# Improving a Nanobody Against a DUF1636 Protein, One Mutant at a Time

The target is a DUF1636 domain-containing protein from Alphaproteobacteria. The binder is a nanobody, a single antibody domain that reaches its target mostly through three loops: CDR1, CDR2 and CDR3. Both chains are numbered sequentially from the first residue shown, so the nanobody numbers do not follow an antibody scheme.

Target sequence: MTVFVCTTCRHPDDATDAQPRAGARLAAMLAQPREGVEVREVECLANCKRGPSVAMARPGGWSYVFGGLSPADAAAVLEGAQLLSGSADGLMPWRGRPEPLKRGLVARIPPLPGAPA

Starting nanobody: DVQLVESGGGLVQPGGSLRLSCAYSGSGYIVAVVDWYRQAPGKERELVAGIYRRVEDGADSTNYADSVKGRFTISRDSAKNTVYLQMNSLKPEDTAVYYCNAMAVNYYRAGEYWGQGTQVTVSS

A model of the two together, with the target as the first chain:
């Protein structure tokens, strides 16, 4: 499964011209792979007003968009990715979900048609 | 948890050089982002330089405050778990306490850690 991390997102508490952006810092924190989790940088997920954002995509599963993250949420992001990757029904379980991924949920997207379960 | 130990501060004349070191340790943690901050008396703490590893190619990216570009160089020796700040062409306005800051992650948690600070004084 793949985690897409927006590298251009700012955190609301950061100065407007702060570098590196909070999204780039979050990406660096996620650069340590977990089994079955690939991390990819993207320049924009179109969620800039909600701070650092990630998207999670799994073949045969639901896709998720989260915002309002910070670099300190990296372990929570990786844990959520593993929960989604290991889910039997292709949904990220609510019970046991890290708090940043409950609070920060923007949307979930149904599995793509024809993808293997 | 992660421990950061700064060293290399001191008194130096204008135009001189110093190299600061930030040695980091912490079982099971990966230190992904290291920044140097400084705080002069009566001023707010400001970011001086940072280093982080890019996901796409595994290389380090660096960034600098405008006031130090061309004079300071941040670098990492991953084998020694140490980040360096080479400070050249020092000016009296570089006088400050310099702090190392690291963002690190292990299997269970992510966090931000600070060193104790090291004094740099640029004076004739």
């Amino acid at each position: 499964m793949t985690v897409f991390v927006c590298t251009t997102c700012r955190h609301p508490d950061d100065a407007t011209d702060a570098q590196p952006r909070a999204g780039a810092r979050l990406a660096a924190m996620l650069a340590q792979p977990r089994e079955g989790v690939e991390v990819r940088e993207v320049e924009c997920l179109a969620n800039c007003k909600r701070g650092p954002s990630v998207a999670m995509a799994r073949p045969g599963g639901w896709s998720y968009v989260f915002g309002g993250l910070s670099p300190a949420d990296a372990a929570a992001v990786l844990e959520g990715a593993q929960l989604l990757s290991g889910s039997a029904d292709g949904l990220m379980p609510w019970r046991g979900r890290p708090e940043p991924l409950k609070r920060g949920l923007v949307a979930r997207i149904p599995p793509l048609p024809g993808a293997p379960a | 948890d992660v421990q950061l130990v700064e060293s290399g501060g001191g008194l130096v004349q204008p135009g001189g050089s110093l190299r600061l070191s930030c040695a980091y340790s912490g079982s099971g943690y990966i230190v992904a982002v290291v920044d140097w901050y400084r705080q002069a008396p009566g001023k707010e703490r400001e970011l001086v330089a940072g280093i982080y590893r890019r996901v796409e190619d595994g290389a380090d990216s660096t960034n600098y405050a405008d006031s130090v570009k061309g004079r300071f160089t941040i670098s990492r020796d991953s084998a020694k778990n140490t980040v360096y700040l080479q400070m050249n062409s020092l000016k009296p306005e570089d006088t400050a306490v310099y702090y190392c800051n690291a963002m690190a992650v292990n299997y269970y948690r992510a966090g931000e850690y600070w060193g104790q600070g090291t004094q740099v004084t640029v004076s004739s």

The starting design sits on a helix of the target that runs through Ala24, Arg25, Ala27, Ala28 and Met29, and on the loops and strand around it. From CDR1, Ile30 rests on target Gln32, Ala32 on Ala28 and Met29, and Val33 on Arg25, while Asp35 forms a salt bridge with Arg25. From CDR2, Tyr52 covers Pro20, Ala24 and Ala28. Val55 lies among Ala27, Ala31, Val39 and Glu41, and its backbone hydrogen-bonds to Glu41. Binder Glu56 places a second negative charge near that same Glu41. Just beyond CDR2, Asn63 meets Gln19 and Pro20. From CDR3, Met103 touches Met29 and Pro71, Val105 touches Met29, Gln32 and Ala75, Tyr107 lies on Arg34, and Ala110 meets Ala72.

The structures and effects described here are all computed, plausible but not confirmed by any experiment.

Each mutant is built on the incumbent, the best design so far, and replaces it only if it scores higher.

## 1. A104L + V105L + G111D

All three substitutions fall in CDR3. In the starting design, Val105 sits against target Met29, Gln32 and Ala75, while Ala104 and Gly111 only graze Met29.

This mutant scores far below the incumbent, which stays in place. The model does not settle on a trustworthy arrangement, so no new contacts can be read. Added bulk at two neighboring positions may be more than the site accommodates, but the three changes cannot be separated.

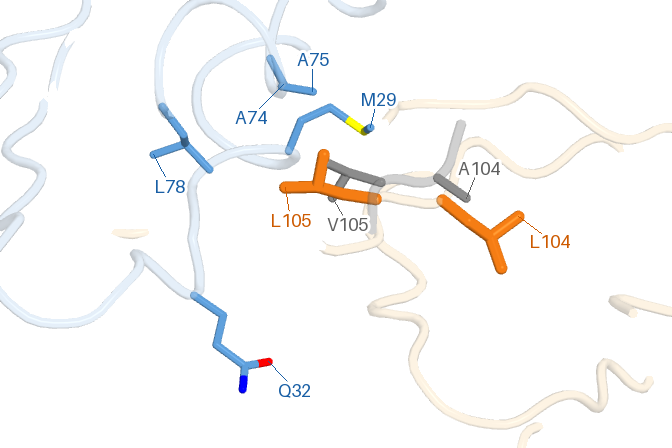
Close-up of V105L and A104L, with old side chains in gray, new ones in orange and target residues, including Met29, Gln32 and Ala75, in blue. Throughout, dashed lines are the polar contacts of just the one model drawn; only those that persist from model to model count as bonds in the text.

## 2. D35E

Asp35, in CDR1, holds a salt bridge with target Arg25. This single substitution keeps the negative charge and lengthens the side chain by one carbon.

The change is predicted to stabilize the complex, and D35E is carried forward. Glu35 keeps the salt bridge. Around it, Val33 gains Met29, Arg53 gains Ala31 and Met103 gains Arg25, while Tyr52 gives up Ala24 and Ala28, and Glu56 is no longer close to Glu41. The retained charge probably preserves the central attraction, with the benefit perhaps coming from the shifts nearby.

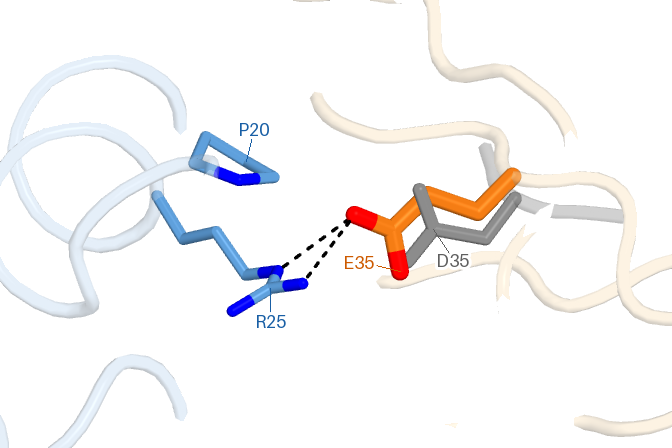
Close-up of D35E beside target residues Pro20 and Arg25.

## 3. V33I + E35D + V105I

One substitution here restores the original aspartate at position 35, where Glu35 pairs with target Arg25. The other two enlarge valines: Val33, which touches Arg25 and Met29, and Val105, which touches Met29 and Gln32.

Again the complex is predicted to be stabilized, and this mutant becomes the incumbent with all three changes. Asp35 re-forms the salt bridge. Ile33 adds Ala28 to its contacts, and Ile105 now lies on Gln32, Ala74 and Ala75. Isoleucine offers more greasy surface than valine, which likely suits these alanines, although the mutant does not show which change matters most.

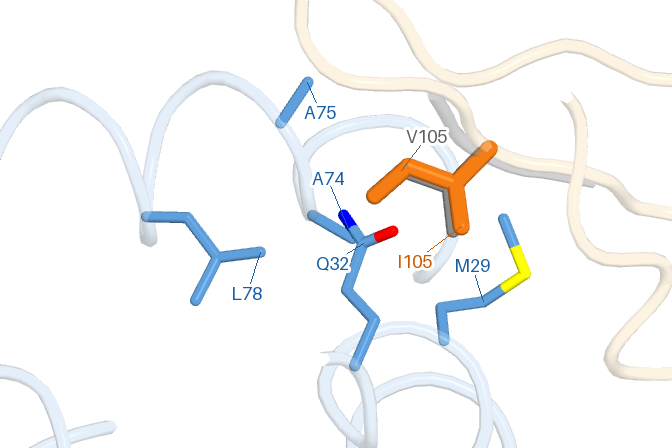
Close-up of V105I beside target residues Met29, Gln32, Ala74 and Ala75.

## 4. A32Y + Y52F + N106G

Ala32 touches target Met29, and Tyr52 covers Pro20, Ala24 and Ala28. Asn106, in CDR3, makes only light contact with Gln32 and Arg34.

Compared with the incumbent, this mutant is predicted to destabilize the complex by a large margin, and it is dropped. No reliable pose emerges, so the fate of each contact is unknown. Tyrosine is far larger than alanine, and crowding at position 32 is one possible cause; the other two changes may contribute as well.

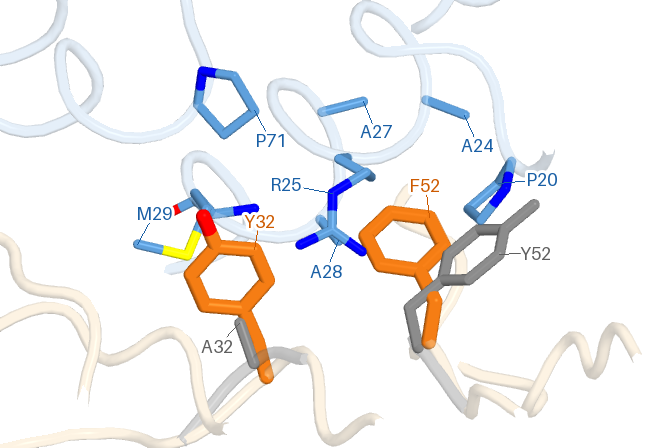
Close-up of A32Y and Y52F laid onto the earlier pose, near target residues Pro20, Ala24, Ala28 and Met29.

## 5. D35I + Y52D + A110L

Asp35 pairs with target Arg25, Tyr52 covers Pro20, Ala24 and Ala28, and Ala110, late in CDR3, rests on Ala72. The substitutions remove a charge, replace an aromatic ring with an acid, and enlarge a small residue.

The result falls far below the incumbent, which is kept. Once more the modelled pose cannot be trusted. Isoleucine has no charge to offer Arg25, so the lost salt bridge is a likely contributor, though not an isolated one.

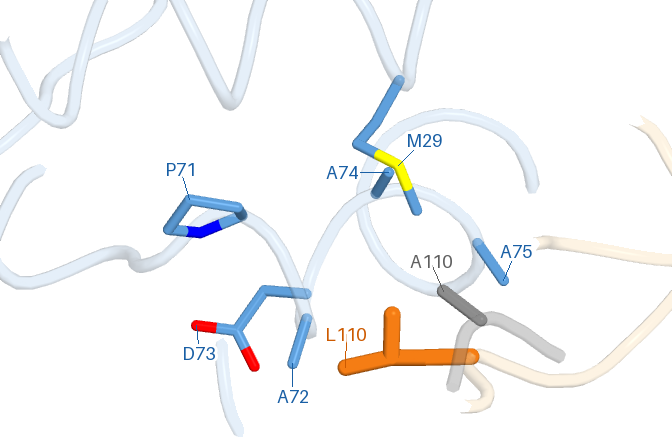
Close-up of A110L laid onto the earlier pose, near target residues Met29, Pro71, Ala72 and Ala75.

## 6. I30F + Y108R + A110H

Ile30 rests on target Gln32, Tyr108 lightly brushes Ala75, and Ala110 sits on Ala72.

The mutant scores below the incumbent and is set aside. Several contacts do appear: Phe30 reaches Ala31 as well as Gln32, and the His110 side chain hydrogen-bonds to the backbone of Ala72. Arg108 still only brushes Ala75. Meanwhile, Met103 leaves Ala72, Tyr107 no longer lies on Arg34, and Ile105 exchanges Gln32 for Met29. The bulkier side chains may be disturbing the rest of CDR3, offsetting what they gain.

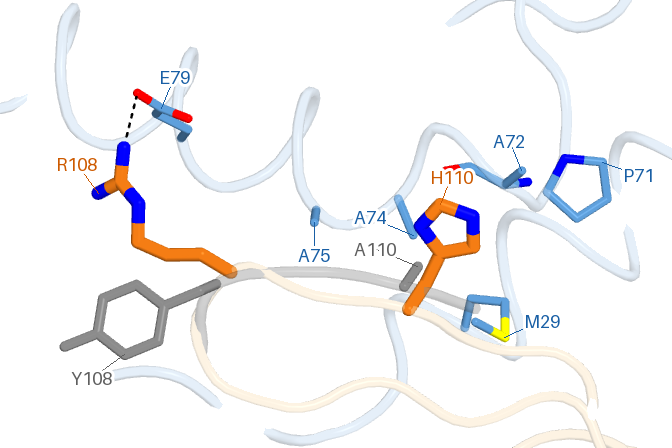
Close-up of A110H and Y108R beside target residues Ala72, Ala75 and Glu79.

## 7. D35M + N106Y + Y108M

Here Asp35 gives up its place opposite target Arg25 to an uncharged methionine. Asn106 lightly meets Gln32 and Arg34, and Tyr108 lightly meets Ala75.

A destabilized complex is predicted, so the incumbent stands. Met35 now lies on Pro20, Tyr106 finds no lasting partner on the target, and Met108 rests on Glu79. Tyr107 loses both its backbone hydrogen bond to Arg34 and its side-chain contact there. Losing the acid opposite Arg25 is a reasonable explanation, but the changes in CDR3 may be just as important.

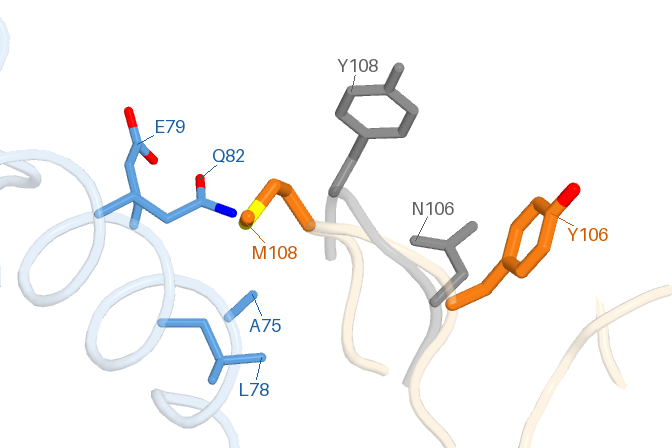
Close-up of Y108M and N106Y beside target residues Ala75, Glu79 and Gln82.

## 8. R53G + R54Y + Y108D

The two CDR2 arginines touch the target only lightly, Arg53 at Ala28 and Arg54 at Glu41. Tyr108, in CDR3, is similarly light at Ala75.

This combination scores far below the incumbent and goes no further. The new residues touch the same places just as lightly. The visible damage is next door: Val55 loses Ala27, Val39 and its backbone hydrogen bond to Glu41. Glycine is unusually flexible, so CDR2 may be holding Val55 less firmly, though the other substitutions could also be responsible.

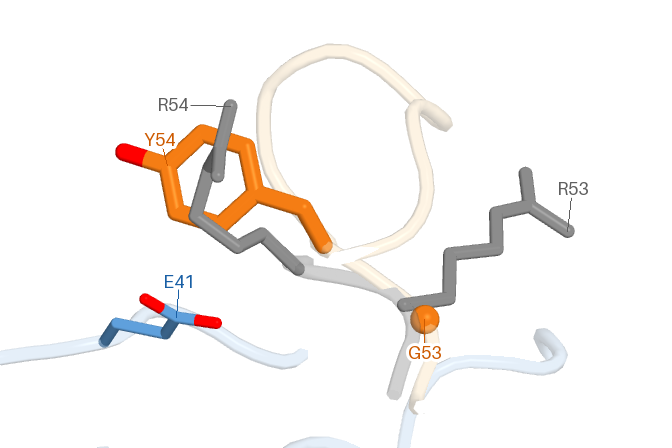
Close-up of R54Y and R53G beside target residue Glu41.

## 9. Y52I + R53W + M103W

Tyr52 covers target Pro20, Ala24 and Ala28, Arg53 lightly touches Ala28, and Met103 lies across Met29, Pro71 and Ala72.

The complex is predicted to be destabilized, and none of these changes is kept. Trp103 holds on to all three of methionine's partners. Ile52 keeps Pro20 and gains Arg25 but leaves both alanines, and Trp53 has no steady contact at all. Val55 also loses Ala27 and Ala31. The shrunken contact at position 52 may be part of the cause, since isoleucine lacks tyrosine's broad ring.

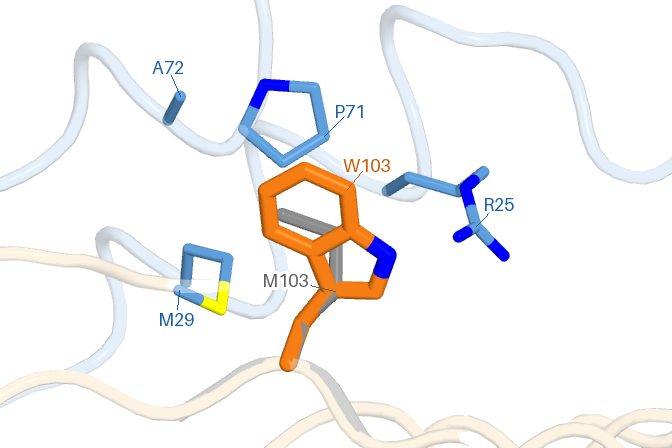
Close-up of M103W beside target residues Arg25, Met29, Pro71 and Ala72.

## 10. A32N + E56S + G58V

Ala32 touches target Met29. Glu56 holds its negative charge near the target's Glu41, and Gly58 has no steady contact.

Scoring above the incumbent, this mutant takes its place, and all three substitutions are carried forward. Asn32 touches Ala28 and Met29 and hydrogen-bonds to Gln32. Neither Ser56 nor Val58 has a lasting contact, but nearby Arg54 now forms a salt bridge with Glu41. Relief of the repulsion between two acids may help, as may the polar match at Gln32; the mutant cannot apportion the gain.

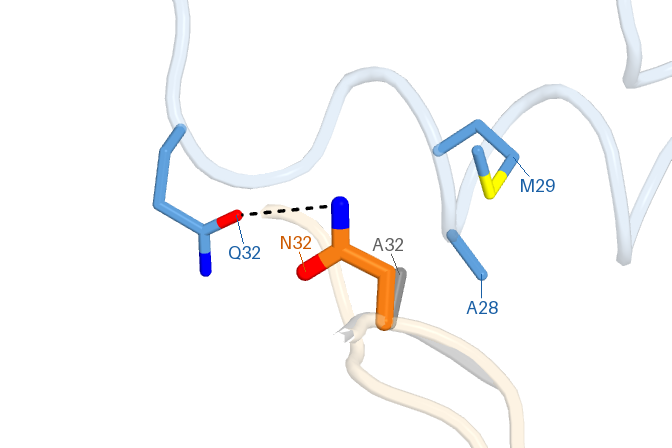
Close-up of A32N beside target residues Ala28, Met29 and Gln32.

## 11. Y52W + R53D + V55R

All three changes are in CDR2. Tyr52 covers target Pro20 and Ala28, and Arg53 lightly touches Ala28, Ala31 and Gln32. Val55 rests on Ala27, Val39 and Glu41, with a backbone hydrogen bond to Glu41.

Predicted stability drops sharply, and the incumbent remains. Trp52 keeps tyrosine's contacts, and Asp53 gains a hydrogen bond to Gln32. Arg55 reaches Ala31, Pro33 and Val39, and its side chain hydrogen-bonds to the Val39 backbone, but the contacts with Ala27 and Glu41 are gone. A long, charged side chain is probably a poor substitute for compact, greasy valine here, though the change was not tested alone.

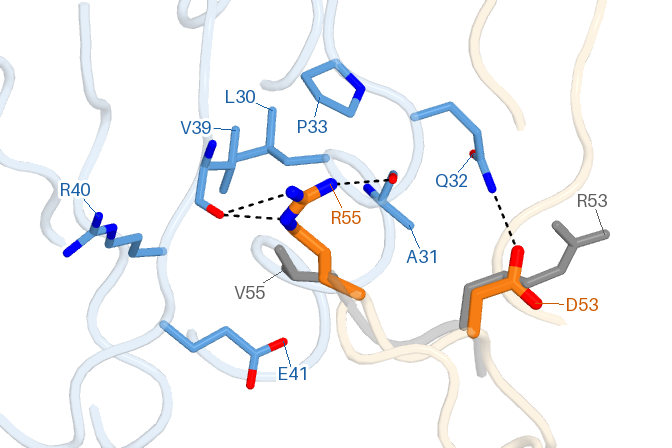
Close-up of V55R and R53D beside target residues Ala31, Gln32, Pro33, Val39 and Glu41.

## 12. A104S + I105V + Y107S

Ala104 grazes target Met29, and Ile105 rests on Ala74 and Ala75. Tyr107 lies on Arg34, hydrogen-bonds to it through its backbone, and forms another hydrogen bond with Gln82.

Against the incumbent, the mutant scores lower and is rejected. Ser104 is still only near Met29, and Val105 exchanges Ala74 for Met29. Ser107 is left with a faint contact at Arg34, although the backbone of Asn106 now hydrogen-bonds there. Serine is much smaller than tyrosine, which likely explains the lost contacts at position 107 and perhaps some of the drop.

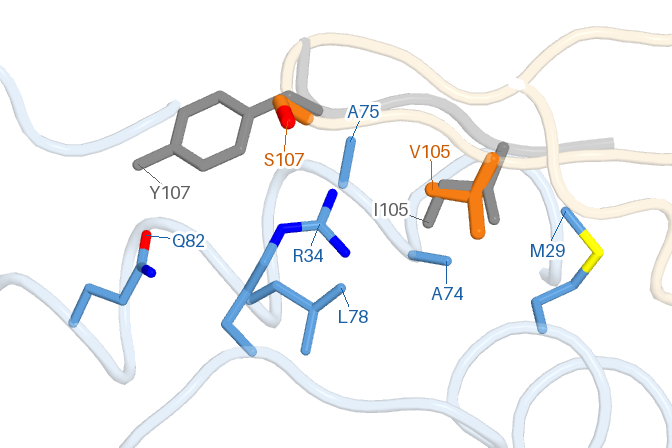
Close-up of I105V and Y107S beside target residues Met29, Arg34, Ala74, Ala75 and Gln82.

## 13. A110M

Ala110 rests on target Ala72. This lone substitution puts a long, flexible side chain in its place.

The predicted loss is large, and alanine is retained. Met110 keeps Ala72 and adds Met29, and the Asn32 side chain gains a hydrogen bond to the Ala28 backbone. The only listed loss is Met103's contact with Ala72. These contacts do not account for so large a drop; competition for space between Met110 and Met103 is a tentative reading.

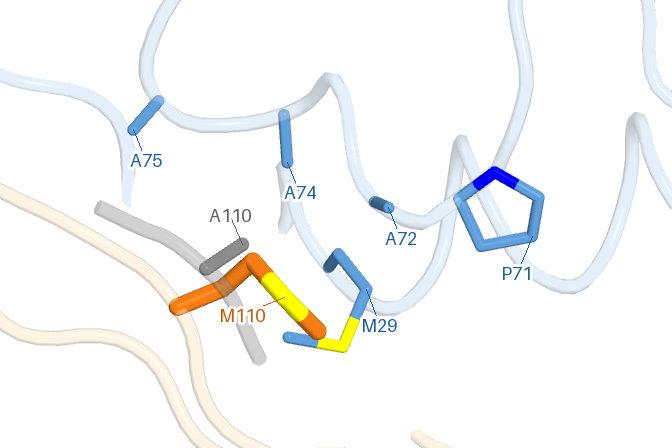
Close-up of A110M beside target residues Met29, Pro71 and Ala72.

## 14. I33V + A104I + N106T

Ile33 touches target Arg25, Ala28 and Met29. Ala104 and Asn106 make light contact with Met29 and Arg34 respectively.

This mutant is predicted to destabilize the complex strongly, so the incumbent is unchanged. No dependable pose is available to show where the new residues go. Valine offers less greasy surface than isoleucine, while Ile104 adds bulk beside Met29; either could contribute, and the data do not separate them.

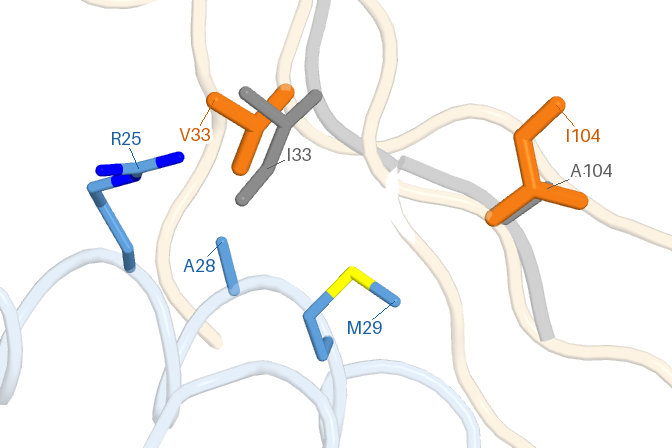
Close-up of I33V and A104I beside target residues Arg25, Ala28 and Met29.

## 15. M103V

Met103, in CDR3, spans target Met29, Pro71 and Ala72. This substitution, made alone, swaps it for a shorter, branched side chain.

Far below the incumbent is where the mutant scores, so methionine stays. The pose is too uncertain to reveal new contacts. Because nothing else changes, the predicted loss belongs to this position, and valine's shorter reach is the simplest explanation.

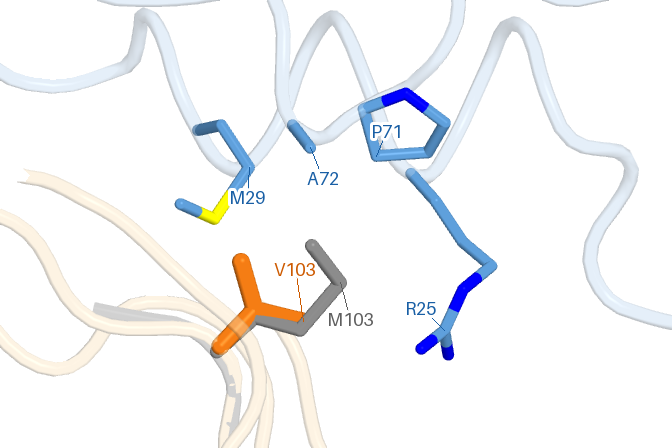
Close-up of M103V laid onto the earlier pose, near target residues Arg25, Met29, Pro71 and Ala72.

## 16. I30V + Y107L + A110L

Ile30 rests on target Gln32, and Ala110 on Ala72. Tyr107 touches Arg34, with a backbone hydrogen bond there and a further hydrogen bond to Gln82.

A large destabilization is predicted, and the incumbent holds. Val30 loses its steady contact. Leu107 keeps the backbone hydrogen bond but neither the side-chain contact with Arg34 nor the bond to Gln82. Leu110 spans Met29 and Ala72. Leucine cannot hydrogen-bond through its side chain, so the change at position 107 is a plausible part of the loss.

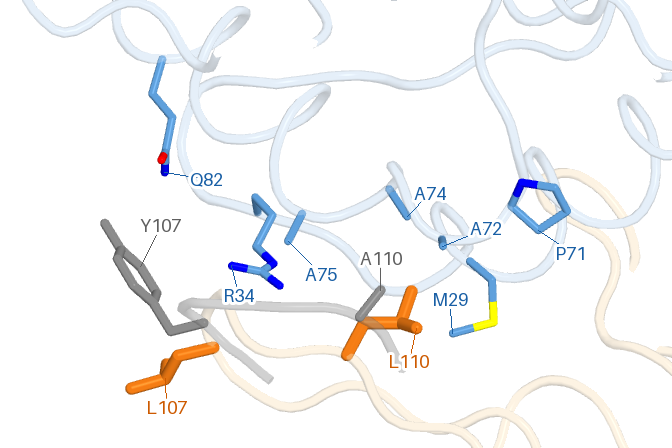
Close-up of A110L and Y107L beside target residues Met29, Arg34, Ala72 and Gln82.

## 17. I105S + Y107L + Y108V

Ile105 rests on target Ala74 and Ala75, and Tyr107 engages Arg34 and Gln82. Tyr108 makes light contact with Arg34 and Ala75.

The mutant scores far below the incumbent and is not kept. Ser105 abandons both alanines for a slight contact with Met29. Leu107 again retains only the backbone hydrogen bond to Arg34, while Val108 stays as lightly placed as tyrosine was. Small, polar serine likely suits this greasy patch poorly, but the change at position 107 may matter too.

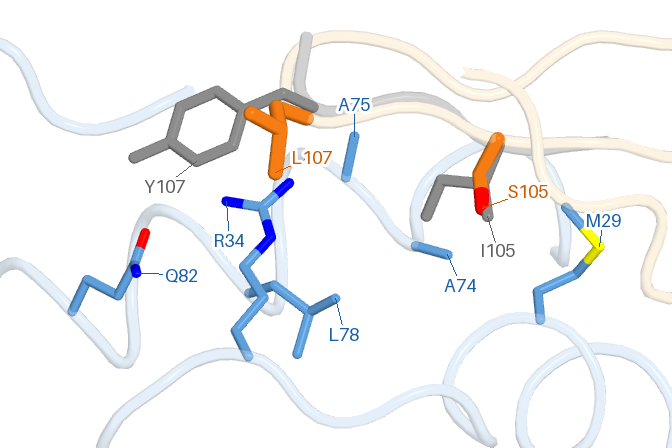
Close-up of I105S and Y107L beside target residues Arg34, Ala74, Ala75 and Gln82.

## 18. I33F + R54P + Y107D

Ile33 touches target Arg25, Ala28 and Met29. Arg54 forms a salt bridge with Glu41, and Tyr107 engages Arg34 and Gln82.

Here too the complex is predicted to be much less stable, and the incumbent is retained. The model gives no reliable placement for the new residues. Proline cannot supply the positive charge that Arg54 offers Glu41, which is one likely cost among three simultaneous changes.

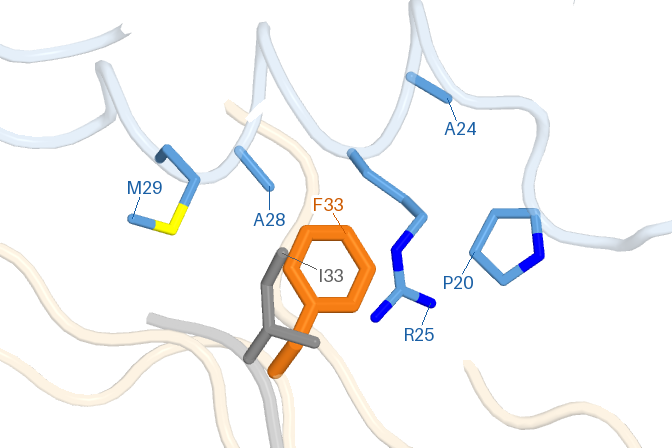
Close-up of I33F beside target residues Arg25, Ala28 and Met29.

## The final design

Mutant 10 is the overall best. It differs from the starting design by A32N, V33I, E56S, G58V and V105I, with Asp35 back in its original form, and its predicted improvement over the start is large.

Final nanobody: DVQLVESGGGLVQPGGSLRLSCAYSGSGYIVNIVDWYRQAPGKERELVAGIYRRVSDVADSTNYADSVKGRFTISRDSAKNTVYLQMNSLKPEDTAVYYCNAMAINYYRAGEYWGQGTQVTVSS

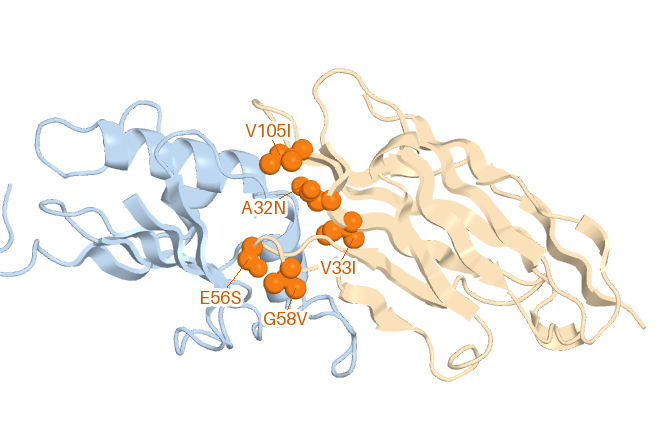
The whole final complex, with the target in pale blue, the binder in pale orange and the side chains that differ from the start as orange spheres.

## What this target wants from a binder

The predictions favor an acid at binder position 35, facing target Arg25. Aspartate and glutamate both work in the model, while the two uncharged replacements appear only in losing combinations. Near target Glu41, the best design has Arg54 and no longer has Glu56, which suggests avoiding extra negative charge there.

The helix rich in alanine, together with Met29, favors fitted, greasy side chains. Isoleucine at positions 33 and 105 belongs to the best design, but neither was tested alone. Position 32 does well with asparagine, in combination, and tyrosine there appears in a failed mutant. At position 55, compact valine is the safer choice over arginine.

In CDR3, the clearest lessons come from single substitutions: keep methionine at 103 rather than valine, and alanine at 110 rather than methionine. Leucine and histidine at 110 also lose, though in company. Tyrosine is favored at 107, where it engages Arg34 and Gln82, and at 52, where it covers Pro20 and Ala28; every replacement at these two positions loses, but always alongside other changes.

Finally, a new contact is not a guaranteed gain. Several mutants add contacts and still score lower, so a substitution is best judged by what it does to the whole interface.